# Shaping a minibinder for an Asp23/Gls24 protein

The target is an Asp23/Gls24 family envelope stress response protein from Paenibacillus.

Target sequence: MMIQTSEGKVSISNQVITKITEKALRDIEGIRVVTGGLNDILSQLSSSRQSKGITIHRLDAVTNVELRIIVDYGVKIHQVCRELQQRVKNLIENITGSSIGEIFVKVEGIALD

Starting binder: RFEAFVKKFKKMSRAQLEKYLEEMKNLEDNIDEIGEEIRKEDPNVIFDVEAVRAEVRFYIEALEEALAQ

Computed backbone of the complex, before any changes:
């Protein structure tokens, strides 16, 4: 997310947006971020600790967030996804003071444990 | 990962394992319908049918292994 000023750019890094999004994810029960696999391994090998399952898309000055999640078995998927979208959007907009675009949620698994 | 889940499932009662297995098989049978209903409800939510199917198959195999032992 980029904030333009008359004296230059004040940029809100993808890392800041990612950390805010991680906070929102921790507040919601019945979901977890996609873990394991190649993305998890690459994160551990890199000095950059990018969040797994959170992707920031910037297109035409609009910032969108894509979340890859696993839902707990038995949760109401529609409800938890809606709550997640609202929480992420609200938290990012409240902290940054800027509008964010769409929050996309990709459900990639179901957890029994 | 597989062995860890089989070991965890072996600690559960046979009745609970059979319930989970029935529930996972039912989920597998209905997974395409679930994905379509979610897509209709909110186009910003994608239910990745193939990824979820793979996880469901994994659970079925681990549950069956635990029940066989």
């Amino acid at each position: 997310m980029m904030i333009q000023t008359s004296e230059g750019k004040v940029s809100i890094s993808n890392q800041v947006i990612t950390k805010i999004t991680e906070k929102a994810l921790r507040d919601i029960e019945g979901i977890r971020v996609v873990t394991g696999g190649l993305n998890d391994i690459l994160s551990q090998l890199s000095s950059s600790r990018q969040s797994k399952g959170i992707t920031i898309h910037r297109l035409d000055a609009v910032t969108n967030v894509e979340l890859r999640i696993i839902v707990d078995y038995g949760v109401k998927i529609h409800q938890v996804c809606r709550e997640l979208q609202q929480r992420v959007k609200n938290l990012i907009e409240n902290i940054t003071g800027s509008s964010i675009g769409e929050i996309f949620v990709k459900v990639e698994g179901i957890a029994l444990d | 990962r597989f062995e860890a889940f089989v070991k965890k499932f072996k600690k559960m009662s046979r009745a609970q394992l059979e319930k989970y297995l029935e529930e996972m098989k039912n989920l597998e049978d209905n997974i395409d319908e679930i994905g379509e209903e979610i897509r209709k409800e909110d186009p910003n939510v994608i239910f990745d049918v193939e990824a979820v199917r793979a996880e469901v198959r994994f659970y079925i195999e681990a549950l069956e292994e635990a029940l066989a032992q």

Every structure and outcome here comes from computation, not experiment.

## The binder's strand and its surroundings

The first design is F5K/E23A/I46V/F47L. In the starting binder, Phe5 touches target Asp113 and Glu23 hydrogen-bonds to target Tyr73, while Ile46 and Phe47 lie along the target strand from Val105 to Val107. Predicted affinity holds level, and the parent sequence stays. Lys5 forms a salt bridge with Asp113, Ala23 touches Tyr73 without the hydrogen bond, and the strand contacts persist. Position 46 hydrogen-bonds through its backbone, which valine can do just as well.

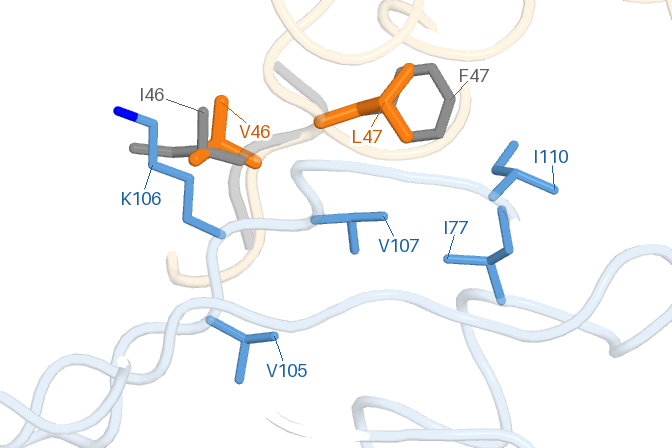
I46V/F47L near target Ile77, Val105, Lys106 and Val107, with old side chains gray, new ones orange and target residues blue. Here and below, any dashes link polar atoms that lie close in one sampled model; some don't hold up in repeat predictions, and the text doesn't count them.

D42N alters a binder loop aspartate that hydrogen-bonds to target Gln85. It comes out ahead in the prediction and becomes the parent sequence. Asn42 keeps the bond, while binder Lys8 loses its salt bridge to target Asp113. A neutral amide may suit this spot, but the contacts do not explain the gain.

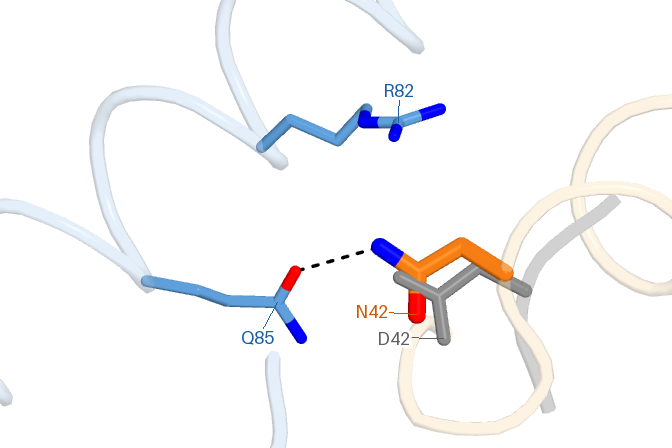
D42N beside target Arg82 and Gln85.

L27I changes a leucine in the binder's second helix that rests against target Tyr73 and Ile110. Predicted affinity decreases, so leucine stays. Isoleucine reaches the same partners, but binder Tyr59 loses its hydrogen bond to the Ile110 backbone. Shape may matter here as well as hydrophobicity, since isoleucine branches closer to the helix backbone.

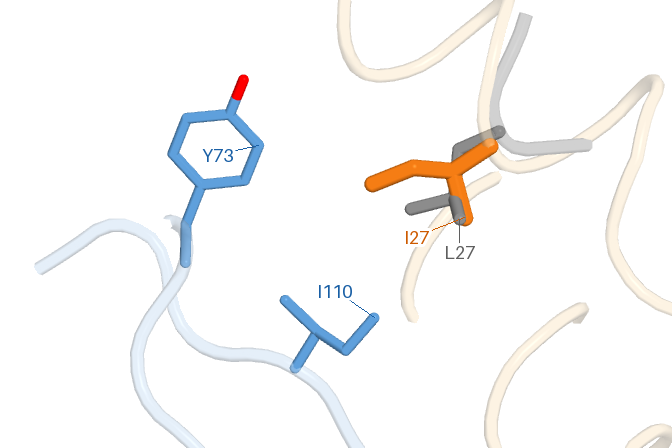
L27I beside target Tyr73 and Ile110.

Next is F5P/F9H/F47M/D48E. Binder Phe5 now has no lasting contact, Phe9 grazes target Leu112, and Phe47 touches target Val107. Binder Asp48 salt-bridges to target Lys106 and shares a backbone hydrogen bond with Val107, close to the like-charged Glu108. The design scores far below the parent sequence and is dropped. It cannot be placed reliably on the target, so its contacts are unknown. Proline may break the first helix, or the longer Glu48 may fit poorly.

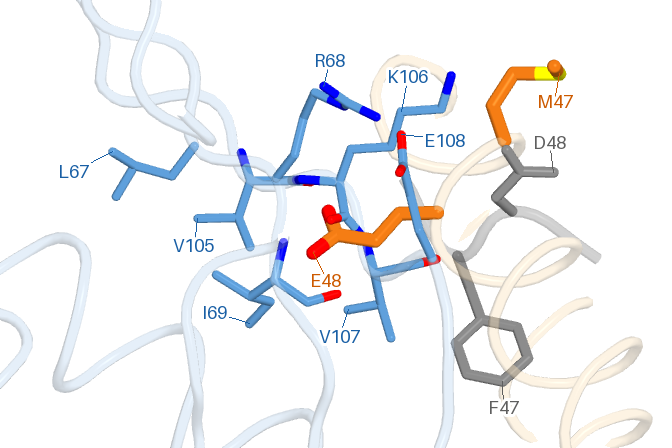
D48E/F47M overlaid on the parent's pose, near target Lys106, Val107 and Glu108.

R1N/N44L changes the binder's first residue, which has no regular partner, and Asn44, which hydrogen-bonds to target Glu102 and touches Phe104. The result is about even, and neither mutation is kept. Leu44 lies against both residues and retains the backbone bond to target Val105, while binder Tyr59 leaves target Ala111. New packing may offset the lost side-chain hydrogen bond.

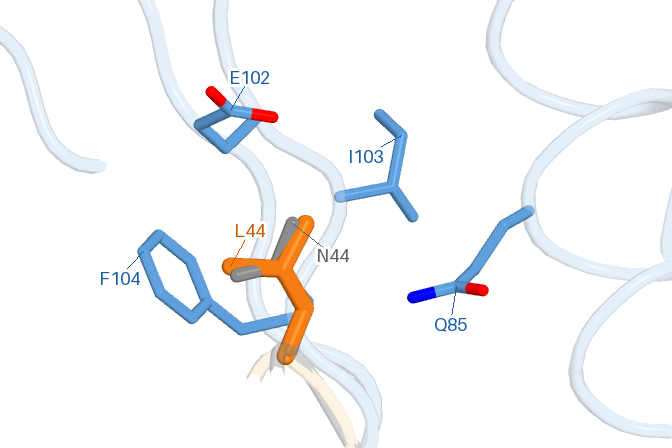
N44L near target Gln85, Glu102 and Phe104.

R1M/F5L/E23D/D48Q combines two binder positions lacking stable contacts with Glu23, the partner of target Tyr73, and Asp48, the partner of target Lys106. Predicted affinity decreases sharply, and the parent sequence stands. No trustworthy bound arrangement emerges. Glutamine cannot form the salt bridge, and both designs that replace Asp48 fare badly. Its length and charge may both matter, though neither design isolates it.

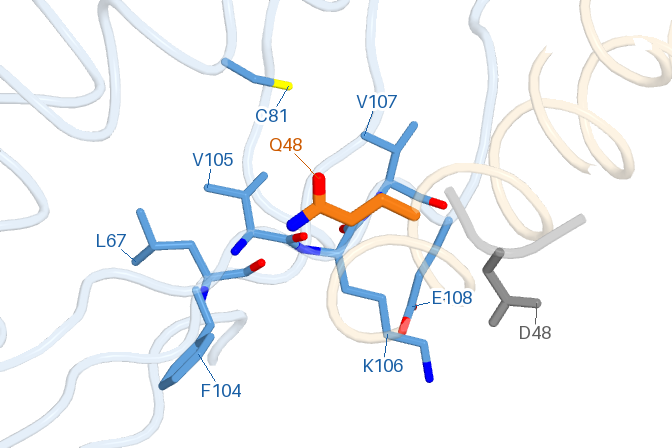
D48Q overlaid on the parent's pose, near target Lys106, Val107 and Glu108.

## The binder's helices and the loop facing target Gln85

In R1D/E55S, binder Arg1 has no settled contact, and Glu55, on the third helix, only brushes target Ile110. The design scores above the parent sequence, and both mutations carry forward. Ser55 hydrogen-bonds to the Ile110 backbone as binder Tyr59 gives up that role, and binder Val52 gains contact with target Val107. A short hydroxyl side chain probably fits this backbone better, although Asp1, still without a partner, could also contribute.

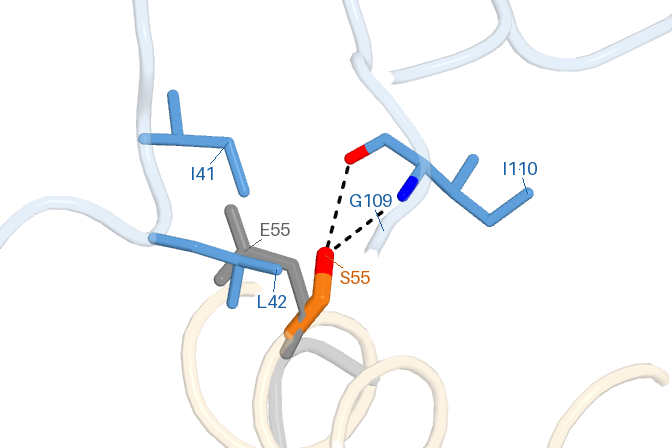
E55S near target Gly109 and Ile110.

K8E/E23Q/N42Y/F47L follows. Binder Lys8 skims target Asp113, Glu23 and Asn42 hydrogen-bond to target Tyr73 and Gln85 respectively, and Phe47 touches target Val107. This design falls far behind in the prediction and is discarded. Both side-chain hydrogen bonds vanish, Tyr42 meets target His78 in place of binder Glu41, and Leu47 hardly reaches the target. Because an earlier design tolerates F47L and the loss of the Tyr73 bond, the bulky Tyr42 is a plausible but unproven cause.

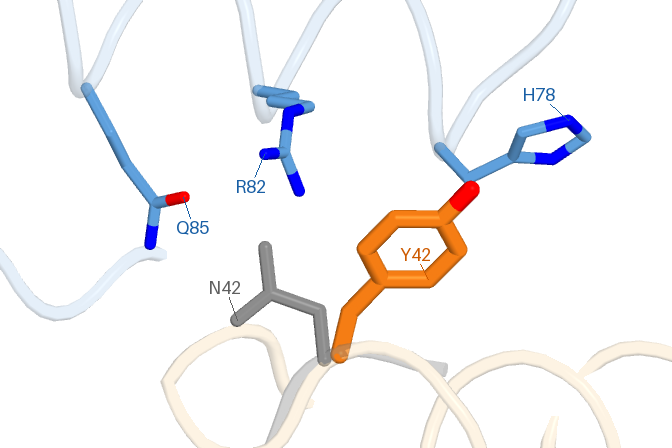
N42Y near target His78, Arg82 and Gln85.

E61R reverses a charge on the binder's third helix, at a position with no consistent target contact. Predicted affinity is essentially unchanged, and Glu61 remains. Arginine finds no partner either, which likely explains the tie.

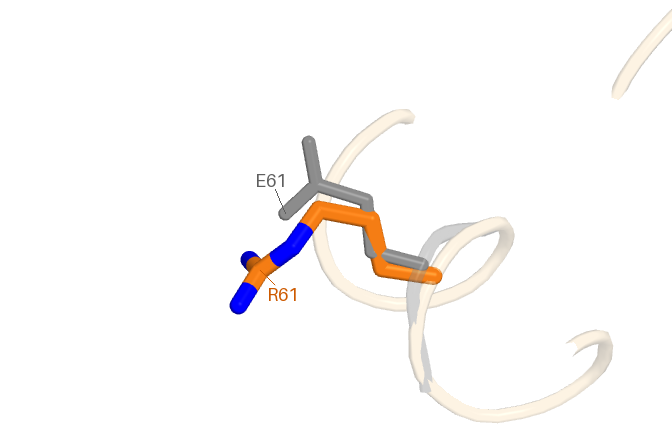
E61R, with no target residue close enough to draw.

E23D shortens the binder side chain that hydrogen-bonds to target Tyr73. It scores level with the parent sequence and is not adopted. Asp23 keeps the bond, although binder Leu27 loses touch with Tyr73. Either acid seems able to reach the tyrosine.

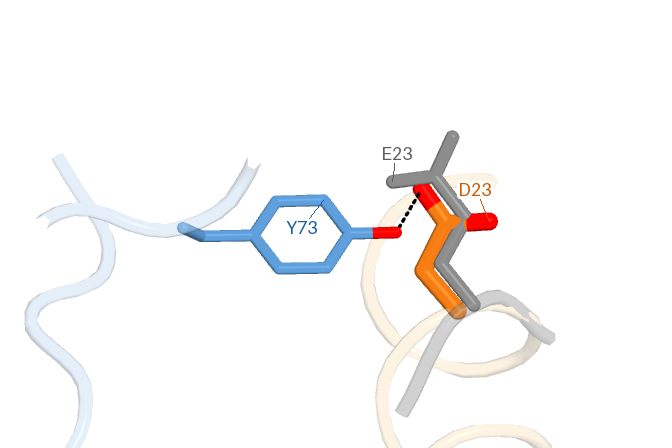
E23D beside target Tyr73.

## The target's strand and the loop beyond it

F5T/M12L/P43G/I46V mostly involves peripheral binder residues: Phe5 grazes target Asp113, and Met12 and Pro43 have no lasting contacts. Ile46 pairs with the backbone of target Val105 and Val107 and touches Lys106. Predicted affinity increases, making this the new parent sequence.

Val46 preserves those contacts, and the other new residues make no stable ones. Binder Phe9, Phe47 and Val52 now lean on target Leu112, Ile77 and Glu108 respectively, while binder Tyr59 loses its bond to the Leu112 backbone. A flexible Gly43 might let the strand settle, but no single mutation can be credited.

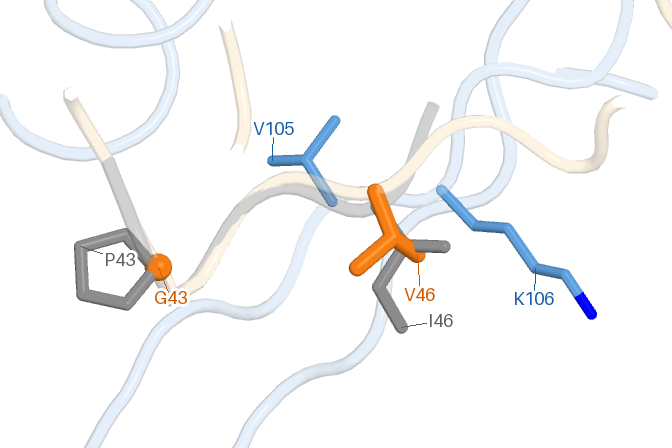
I46V/P43G near target Val105 and Lys106.

Y59W enlarges a binder ring that lies along target Ala111, Leu112 and Asp113 and hydrogen-bonds to the last. The prediction is a near tie, so tyrosine stays. Trp59 covers the same stretch but bonds to the target's Ile110 backbone. Binder Val56 replaces Val52 against Ile110, and binder Leu63 reaches Leu112. These exchanges appear to balance.

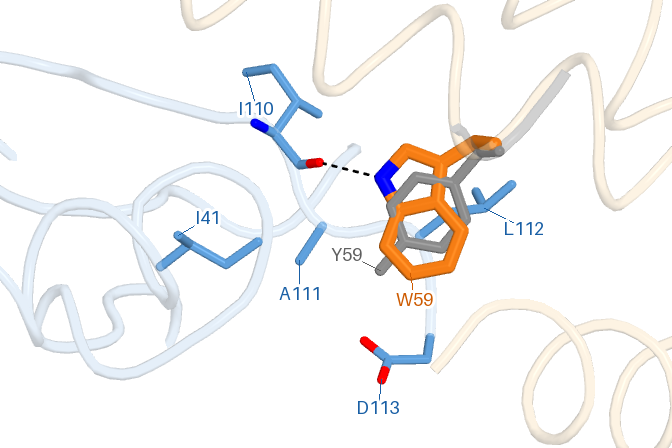
Y59W along target Ile110, Ala111, Leu112 and Asp113.

Next comes F9I/E37P/N44W/V46A. Binder Phe9 touches target Leu112, Glu37 has no regular partner, Asn44 hydrogen-bonds to target Glu102, and Val46 rests on target Lys106. The design scores far below the parent sequence and is set aside. Backbone strand pairing survives, but those side-chain contacts go. Despite new contacts elsewhere, binder Leu27 leaves target Tyr73 and Ile110, and binder Ile38 leaves target Ile77. Pro37 may distort the second helix, which carries both Leu27 and Ile38.

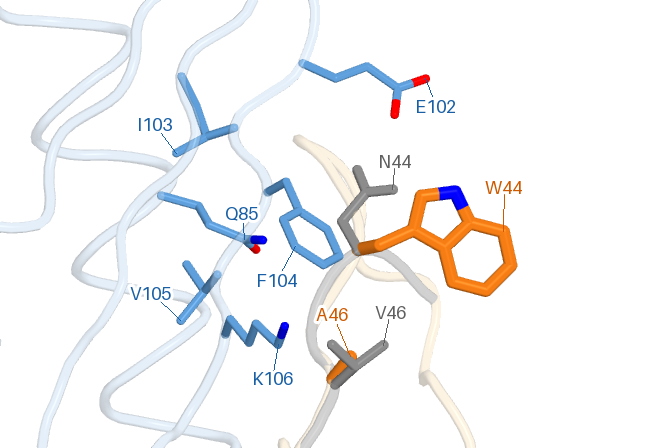
N44W/V46A near target Glu102, Phe104 and Lys106.

E61R returns on the updated parent sequence, where binder Glu61 still lacks a target partner. Predicted affinity hardly moves, and the mutation is left out. Arg61 again makes no lasting contact, suggesting that charge here matters little.

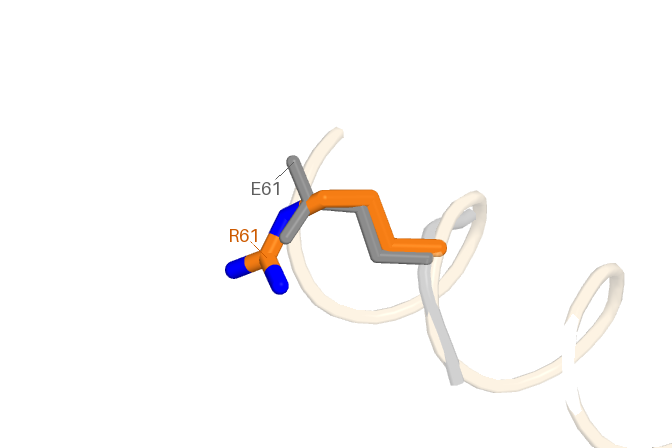
E61R, with no target residue within drawing distance.

E23R/L27F/F47M/Y59G spans the interface. Binder Glu23 and Leu27 meet target Tyr73, with Leu27 also on Ile110. Binder Phe47 touches target Ile77 and Val107, and binder Tyr59 covers target Ala111 through Asp113. Predicted affinity decreases steeply, and nothing is kept. Arg23 bonds to Tyr73 through its backbone, Phe27 gains Ile77 while Met47 loses it, and Gly59 no longer holds the target loop. Glycine removes a broad ring and tends to weaken helices, making it a likely contributor.

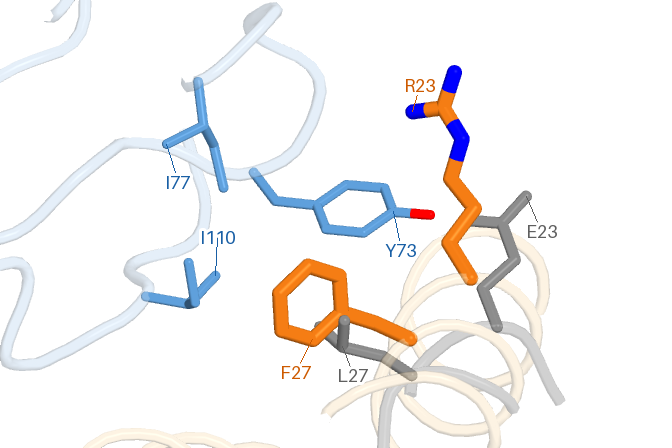
L27F/E23R near target Tyr73, Ile77 and Ile110.

In V46I/A51I/V52I/E61K, binder Val46 pairs with the target strand, Ala51 touches target Glu108, and Val52 sits against target Val107, Glu108 and Ile110. Binder Glu61 has no partner. The design comes out far behind in the prediction and is dropped. The mutated positions keep their contacts, and binder Tyr59 regains its bond to target Leu112. However, binder Ser55 loses its bond to Ile110, and binder Leu27 leaves target Tyr73. Added bulk at 51 and 52 may shift the third helix.

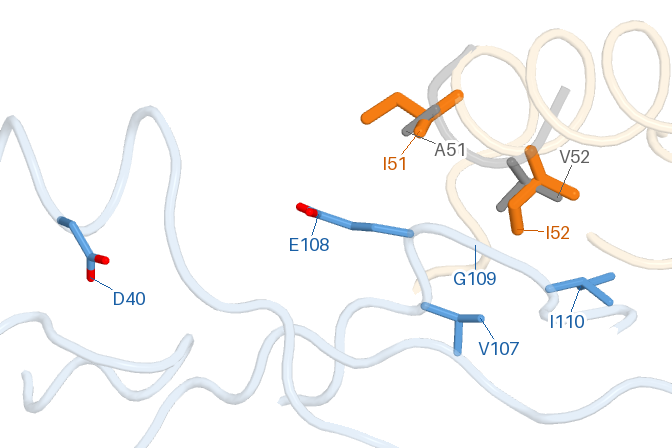
V52I/A51I near target Val107, Glu108 and Ile110.

## The whole interface

The best design carries R1D/F5T/M12L/D42N/P43G/I46V/E55S and scores far above the start, with a confidently predicted interface.

Final binder: DFEATVKKFKKLSRAQLEKYLEEMKNLEDNIDEIGEEIRKENGNVVFDVEAVRASVRFYIEALEEALAQ

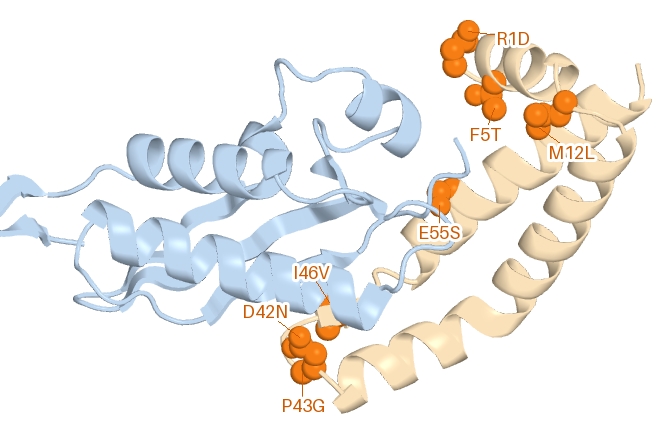
The final complex, with the target pale blue, the binder pale orange and side chains that differ from the start as orange spheres.

The predictions favor a binder whose backbone at 44, 46 and 48 pairs with target Val105 and Val107. Alongside it, hydrophobic Val45 and Phe47 reach target Cys81 and Ile77, and Asp48 salt-bridges to target Lys106. At binder position 42, neutral asparagine facing target Gln85 is preferred over aspartate.

Against the target's loops, they favor leucine over isoleucine at binder position 27, with Met24 nearby and either acid at 23 for target Tyr73. On the binder's third helix, the favored pattern is compact side chains at 51 and 52, serine at 55 for the target's Ile110 backbone, and a large aromatic at 59.

The changes to avoid are proline within helices, replacement of Asp48, glycine at 59, and extra bulk at 42, 51 or 52. Each appears only alongside other mutations, so these cautions remain inferences.